Scientist: The surface this nanobody covers, on a DUF3617 domain-containing protein from Pseudomonadota, is a patch of strands and loops rich in methionine, proline and glutamine.

The target sequence is: MPRFIPITLALFATSFSAFAQNPIDTQPGMWEYRTETKMTGMPMAIPPQIFQRCITPQDVAQNKQLINGGQANNPCTISNFKAGSGKLSFDFACKNPQGMMKGSTSGNASPTSLDLETRVQMVPPQQGMSDMTQKMKAKRIGDC

The starting nanobody is: EVQLVESGGGLVQAGGSLRLSCVASGIFNENNLVAWYRQPPGNERDWVATILRDETKYADSVKGRFTVSRDNAKNTLYLQMNSLEPEDTATYYCWDVNMLIWGQGTLVTVSS

Colleague: All structures and binding outcomes here are computed, and none is measured. Numbering runs sequentially along each chain, without an antibody scheme. Mutations are always in the binder, and each variant is compared with the baseline, the best design so far.

Scientist: Take L33F+M99L. In CDR1, L33 rests on target M42 and I46. In CDR3, M99 touches target Q71, and its backbone hydrogen-bonds to target N68.

Colleague: The pair is predicted to strengthen binding and becomes the baseline. F33 adds target M44 and P47, while L99 keeps the backbone bond and meets target F51. Binder N98 gains hydrogen bonds to target T37 and the P47 backbone. A broad ring plausibly suits that nonpolar loop, though neither mutation can be credited alone.

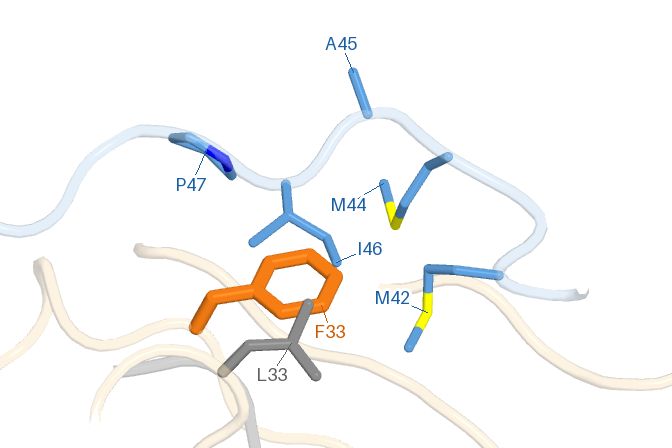
L33F beside target M42, M44, I46 and P47, with the old side chain gray, the new one orange and target residues blue. Dashes in these pictures mark polar contacts in a single prediction; some don't hold up in repeat predictions, and the text doesn't count them.

Scientist: What about L100F? This CDR3 leucine lies against target strand residues M101, M132 and Q134.

Colleague: Predicted affinity decreases. The ring reaches target N68 and V120 but leaves Q134, and binder N98 loses its bond to the target P47 backbone. In this setting, the extra bulk may unsettle its neighbors.

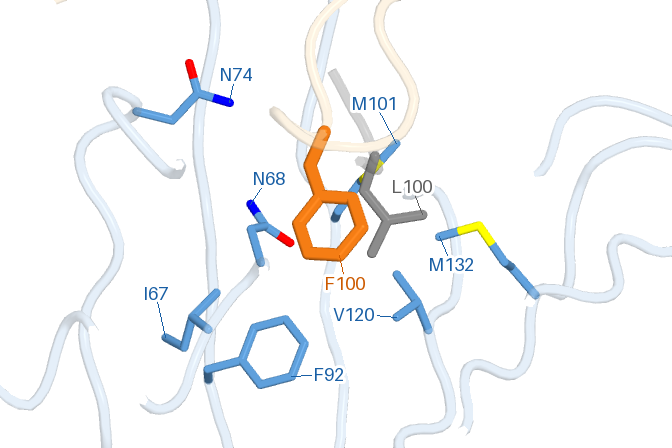
L100F among target N68, M101, V120 and M132.

Scientist: And F33W+V97T+L100R? F33 covers the target's M42 to P47 loop, CDR3's V97 grazes target T37, M42, I46 and Q134, and L100 sits on the strands.

Colleague: That is expected to be a weaker binder, and no reliable arrangement of the complex emerges. Burying a charge among methionines could be costly, but the mutations can't be separated.

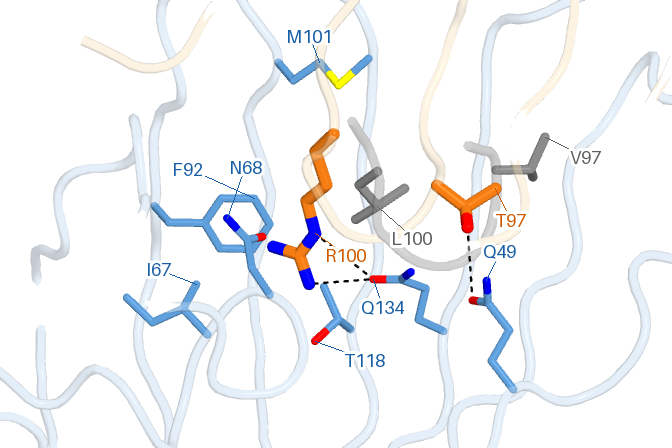
L100R and V97T with target Q49, N68, M101 and Q134.

Scientist: How does N32Y+L100G+I101V fare? N32 in CDR1 brushes target Q49, L100 has its strand contacts, and I101 in CDR3 touches target Q71.

Colleague: It is strongly disfavored by the calculation, with a placement too uncertain to read. Glycine removes a nonpolar side chain and loosens the backbone, which may contribute.

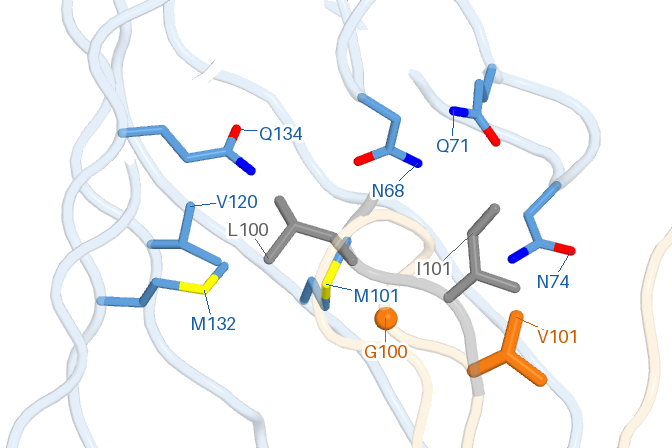
L100G and I101V near target Q71, M101, M132 and Q134.

Scientist: Consider N32G+L99P. N32 only skims target Q49, while L99 touches target F51 and bonds through its backbone to target N68.

Colleague: Predicted affinity is about level, so the baseline stays. The binder settles differently, with G32 making no lasting contact and P99 on target V120, M132 and Q134. Binder N98 loses its bonds to target T37 and P47, so new packing perhaps offsets lost hydrogen bonds.

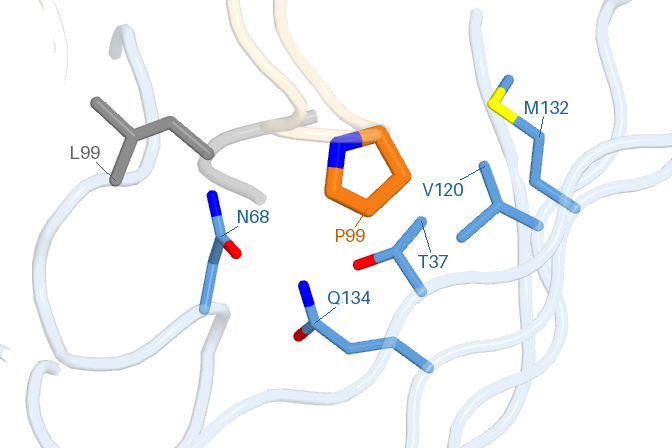
L99P near target V120, M132 and Q134, with the old binder laid onto the new pose.

Scientist: What if L100M replaces the leucine against target M101, M132 and Q134?

Colleague: It is predicted to weaken binding. Methionine trades target Q134 for V120, while binder F33 loses target M42 and binder W102 loses target N96. Being nonpolar seems insufficient here; shape probably matters too.

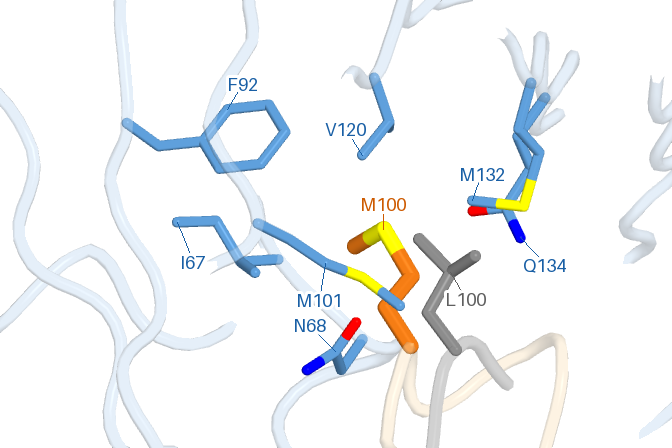
L100M beside target M101, V120, M132 and Q134.

Scientist: And I101Q, where the isoleucine leans on target Q71?

Colleague: The calculation sees little difference, and the baseline is unchanged. Glutamine just reaches target N96. Binder N98 loses hydrogen bonds, but binder V97 and L100 pick up target Q49 and N68, respectively, which may compensate.

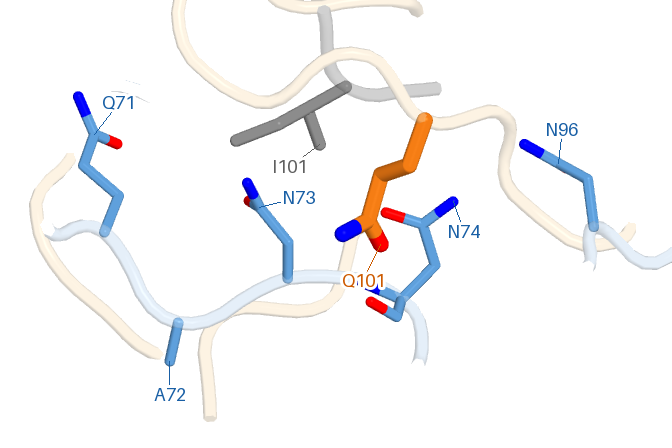
I101Q near target Q71, N74 and N96.

Scientist: What does F33H do? The phenylalanine spans target M42, M44, I46 and P47.

Colleague: Predicted affinity falls. Histidine retains only target I46. A smaller, more polar ring is probably a poor match for this greasy loop.

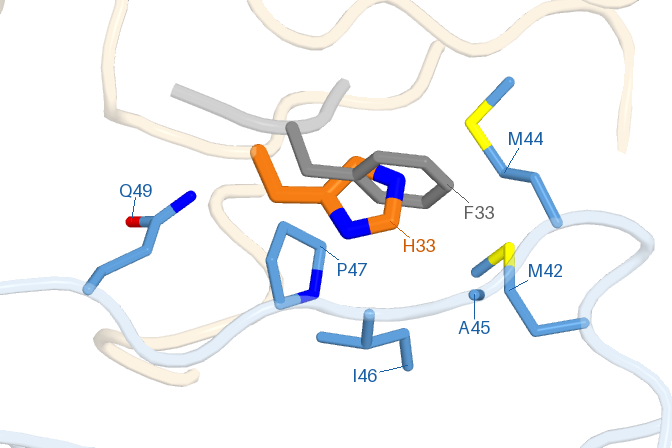
F33H beside target M42, M44, I46 and P47.

Scientist: And F33M, against those same target residues?

Colleague: This is also expected to be a weaker binder. Methionine holds target M42, M44 and I46 but misses P47. Flat aromatic faces stack well on proline, which could explain phenylalanine's advantage.

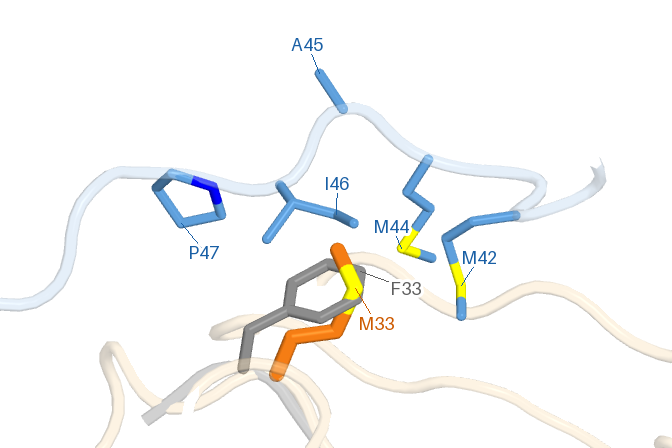
F33M against target M42, M44, I46 and P47.

Scientist: Take N31R+L100I. N31 in CDR1 lightly touches target Q49, and L100 contacts target M101, M132 and Q134.

Colleague: The calculation disfavors it and yields no trustworthy complex. Isoleucine branches nearer the backbone than leucine and may fit poorly, but the arginine could equally be responsible.

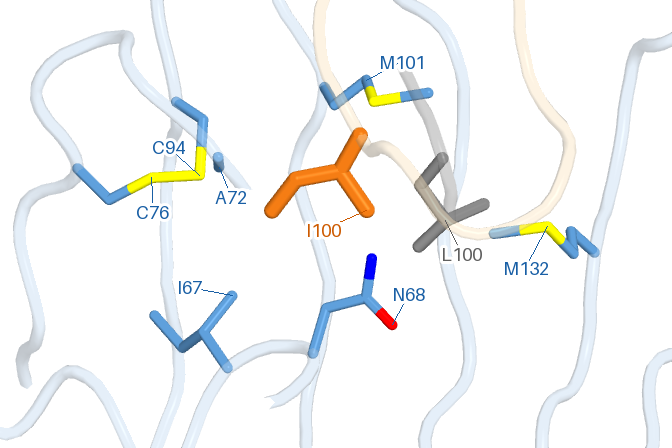
L100I near target N68, M101 and M132.

Scientist: What about N31S alone, given that faint contact with target Q49?

Colleague: Predicted binding is essentially unchanged, and the baseline stands. Serine has no persistent target contact, suggesting that the asparagine contributes little.

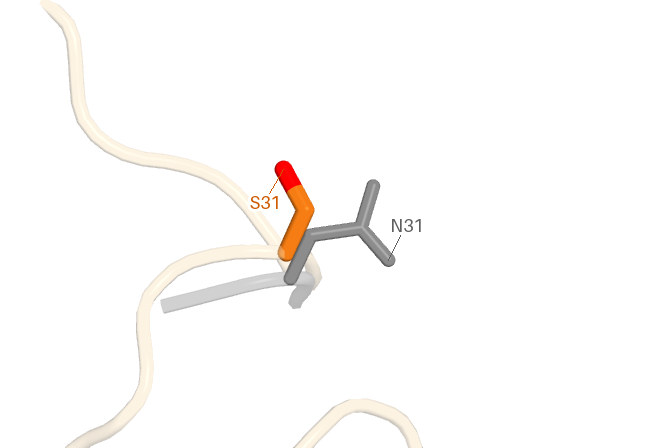
N31S, with no target residue close enough to be drawn.

Scientist: How about N98Y in CDR3? The asparagine touches target Q49 and hydrogen-bonds to target T37 and the P47 backbone, while its own backbone bonds to target Q134.

Colleague: Predicted affinity increases greatly, and this becomes the baseline. Tyrosine keeps the bond to target P47, lies against P47 and Q49, and switches its backbone bond to target N68. The binder repositions: its F33 leaves target M42 and M44, while its framework Y37 and Q39 bond to the target G41 backbone and Q127, respectively. The gain likely comes from a ring that both packs and hydrogen-bonds, together with this new seating.

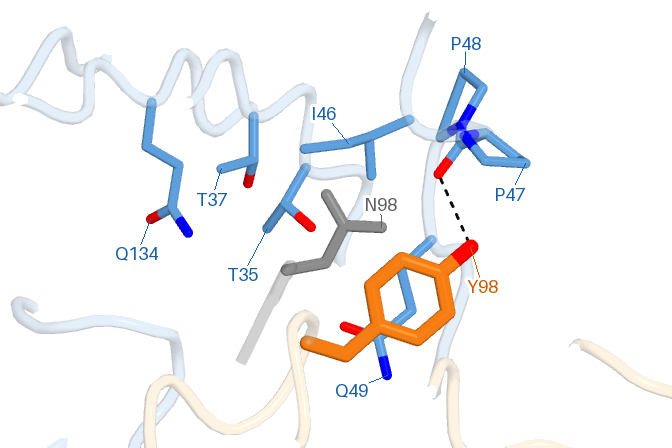
N98Y among target T37, P47, Q49 and Q134.

Scientist: Then what does Y98S do, with the tyrosine on target P47 and Q49 and backbone-bonded to target N68?

Colleague: It is predicted to weaken binding sharply. Serine bonds to target T37 and Q134, much as asparagine did. The binder moves and loses those framework bonds to target G41 and Q127. Small polar side chains apparently can't replace the ring.

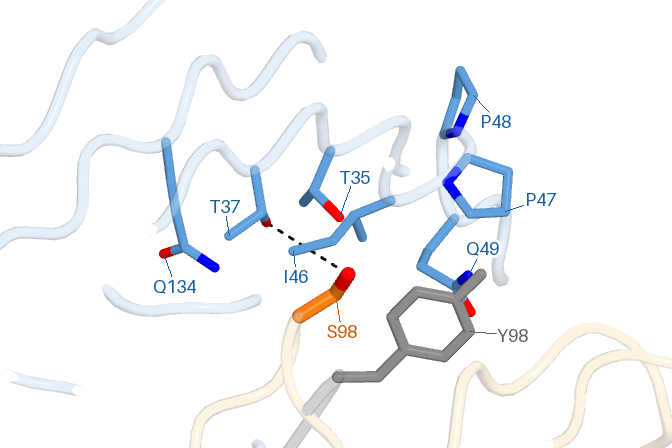
Y98S near target T37, P47, Q49 and Q134.

Scientist: Consider F33L+V97L+L99Y. F33 now touches target I46 and P47, V97 touches target I46, and L99 touches target Q71.

Colleague: That is expected to be a much weaker binder. L33 keeps only target I46, L97 moves to target T37, and Y99 makes a backbone bond to target N68. Framework bonds to target G41 and Q127 disappear. The changed seating may be the cost, but no single mutation can be blamed.

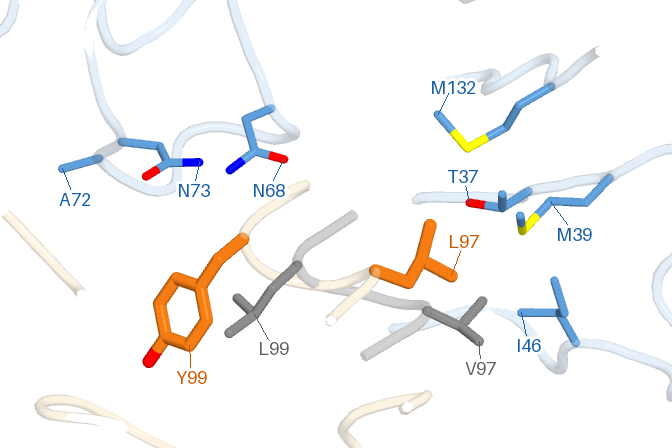
V97L and L99Y near target T37, I46 and N68.

Scientist: And V34L+W95Y+L100F? V34 in CDR1 has no regular target contact. W95 in CDR3 lies on target M39, M122 and M129. L100 touches target M101 and M132, with a backbone bond to target N96.

Colleague: The combination is favored by the calculation and becomes the baseline. L34 stays off the target, Y95 keeps only target M39, and F100 spreads across target T37, N68, M101, M132 and Q134. Binder V2 gains target A72 and N74, though binder Q39 loses its bond to target Q127. L100F alone was disfavored earlier, so context seems to matter: binder Y98 or the smaller Y95 may make room for the ring.

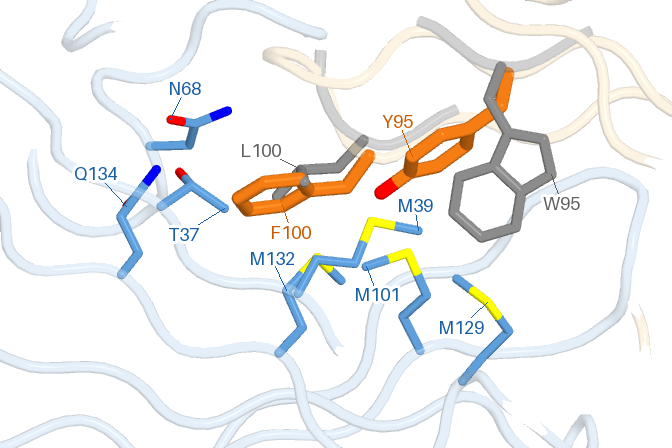
L100F and W95Y with target T37, M39, M101, M129 and M132.

Scientist: What about T50I in CDR2? The threonine sits against target M42 and M44.

Colleague: Predicted affinity drops. Isoleucine touches target P43 instead, binder Y37 loses target G41 and M129, and binder W47 loses target M44. The larger side chain may push this loop away from the framework.

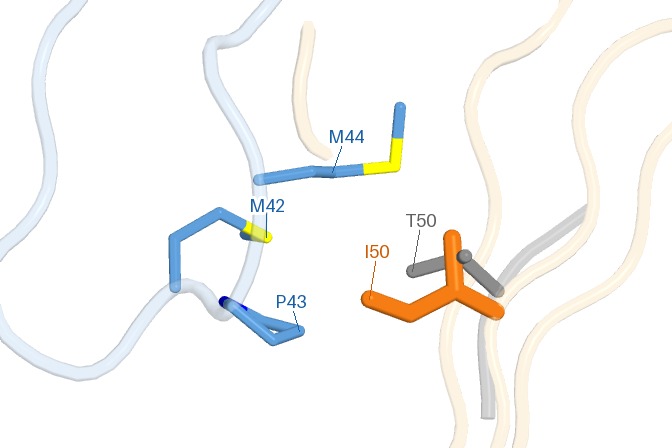
T50I beside target M42, P43 and M44.

Scientist: And V97F, where valine nestles against target M42 and I46?

Colleague: It is heavily disfavored by the calculation. Without a dependable modelled complex, crowding by the ring is only a guess.

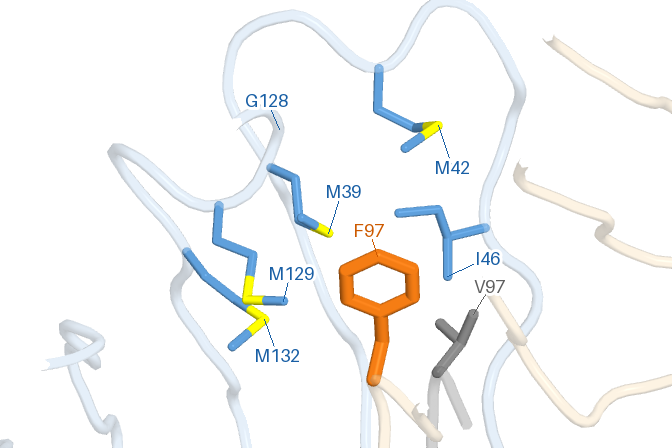
V97F near target M39, M42, I46 and M132.

Scientist: How does V97I+L99Q+I101Y do? V97 contacts target M42 and I46, L99 target Q71, and I101 target A72.

Colleague: It is predicted to weaken binding greatly. I97 keeps only target M42, Q99 hardly reaches target Q71, and Y101 lies on target P97. Binder E1 and V2 lose contacts with target N74 and A72, respectively. Disturbing that edge may be costly, though the mutations' shares are unknown.

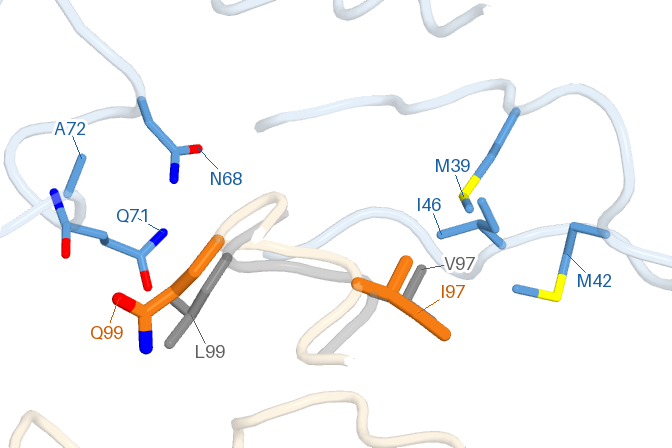
V97I and L99Q near target M42, I46 and Q71.

Scientist: Which design comes out best overall?

Colleague: The one carrying L33F+V34L+W95Y+N98Y+M99L+L100F. It is expected to be a far stronger binder than the start, and its interface is modelled with confidence.

Its sequence is: EVQLVESGGGLVQAGGSLRLSCVASGIFNENNFLAWYRQPPGNERDWVATILRDETKYADSVKGRFTVSRDNAKNTLYLQMNSLEPEDTATYYCYDVYLFIWGQGTLVTVSS

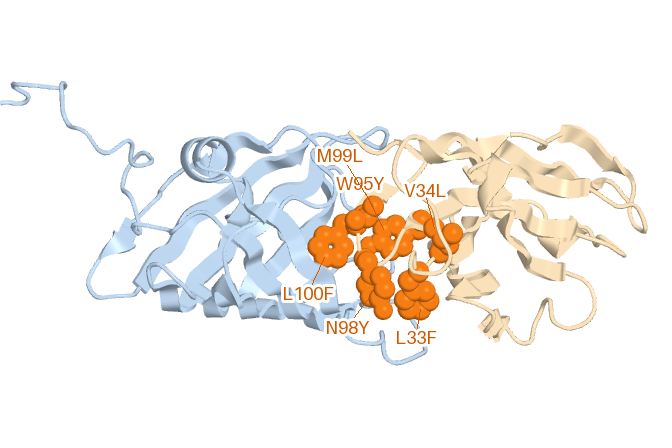
The whole final complex, with the target pale blue, the binder pale orange and side chains that differ from the start as orange spheres.

Scientist: So what does this target want from a binder?

Colleague: The predictions favor aromatic side chains against its nonpolar loop and strands. The clearest case is binder Y98, which packs against target P47 and bonds to its backbone. Binder F33 suits target I46 and P47. Binder F100 covers target M101 and M132, but is favored only in the company of L34, Y95 and Y98.

They also favor keeping binder V97 and T50 compact beside target M42. In the modelled complex, the binder's framework carries much of the remaining interface: Y37 bonds to target G41, R45 to target Q126 and Q127, and W102 lies on target M39, M122 and M129. Binder positions 31 and 101 tolerate serine and glutamine, respectively, in an earlier baseline.

The predictions argue against small polar residues at binder position 98, histidine or methionine at 33, isoleucine at 50, phenylalanine at 97 and methionine at 100. Arginine, glycine and isoleucine at 100 appear only in disfavored combinations, so the case against them is less certain.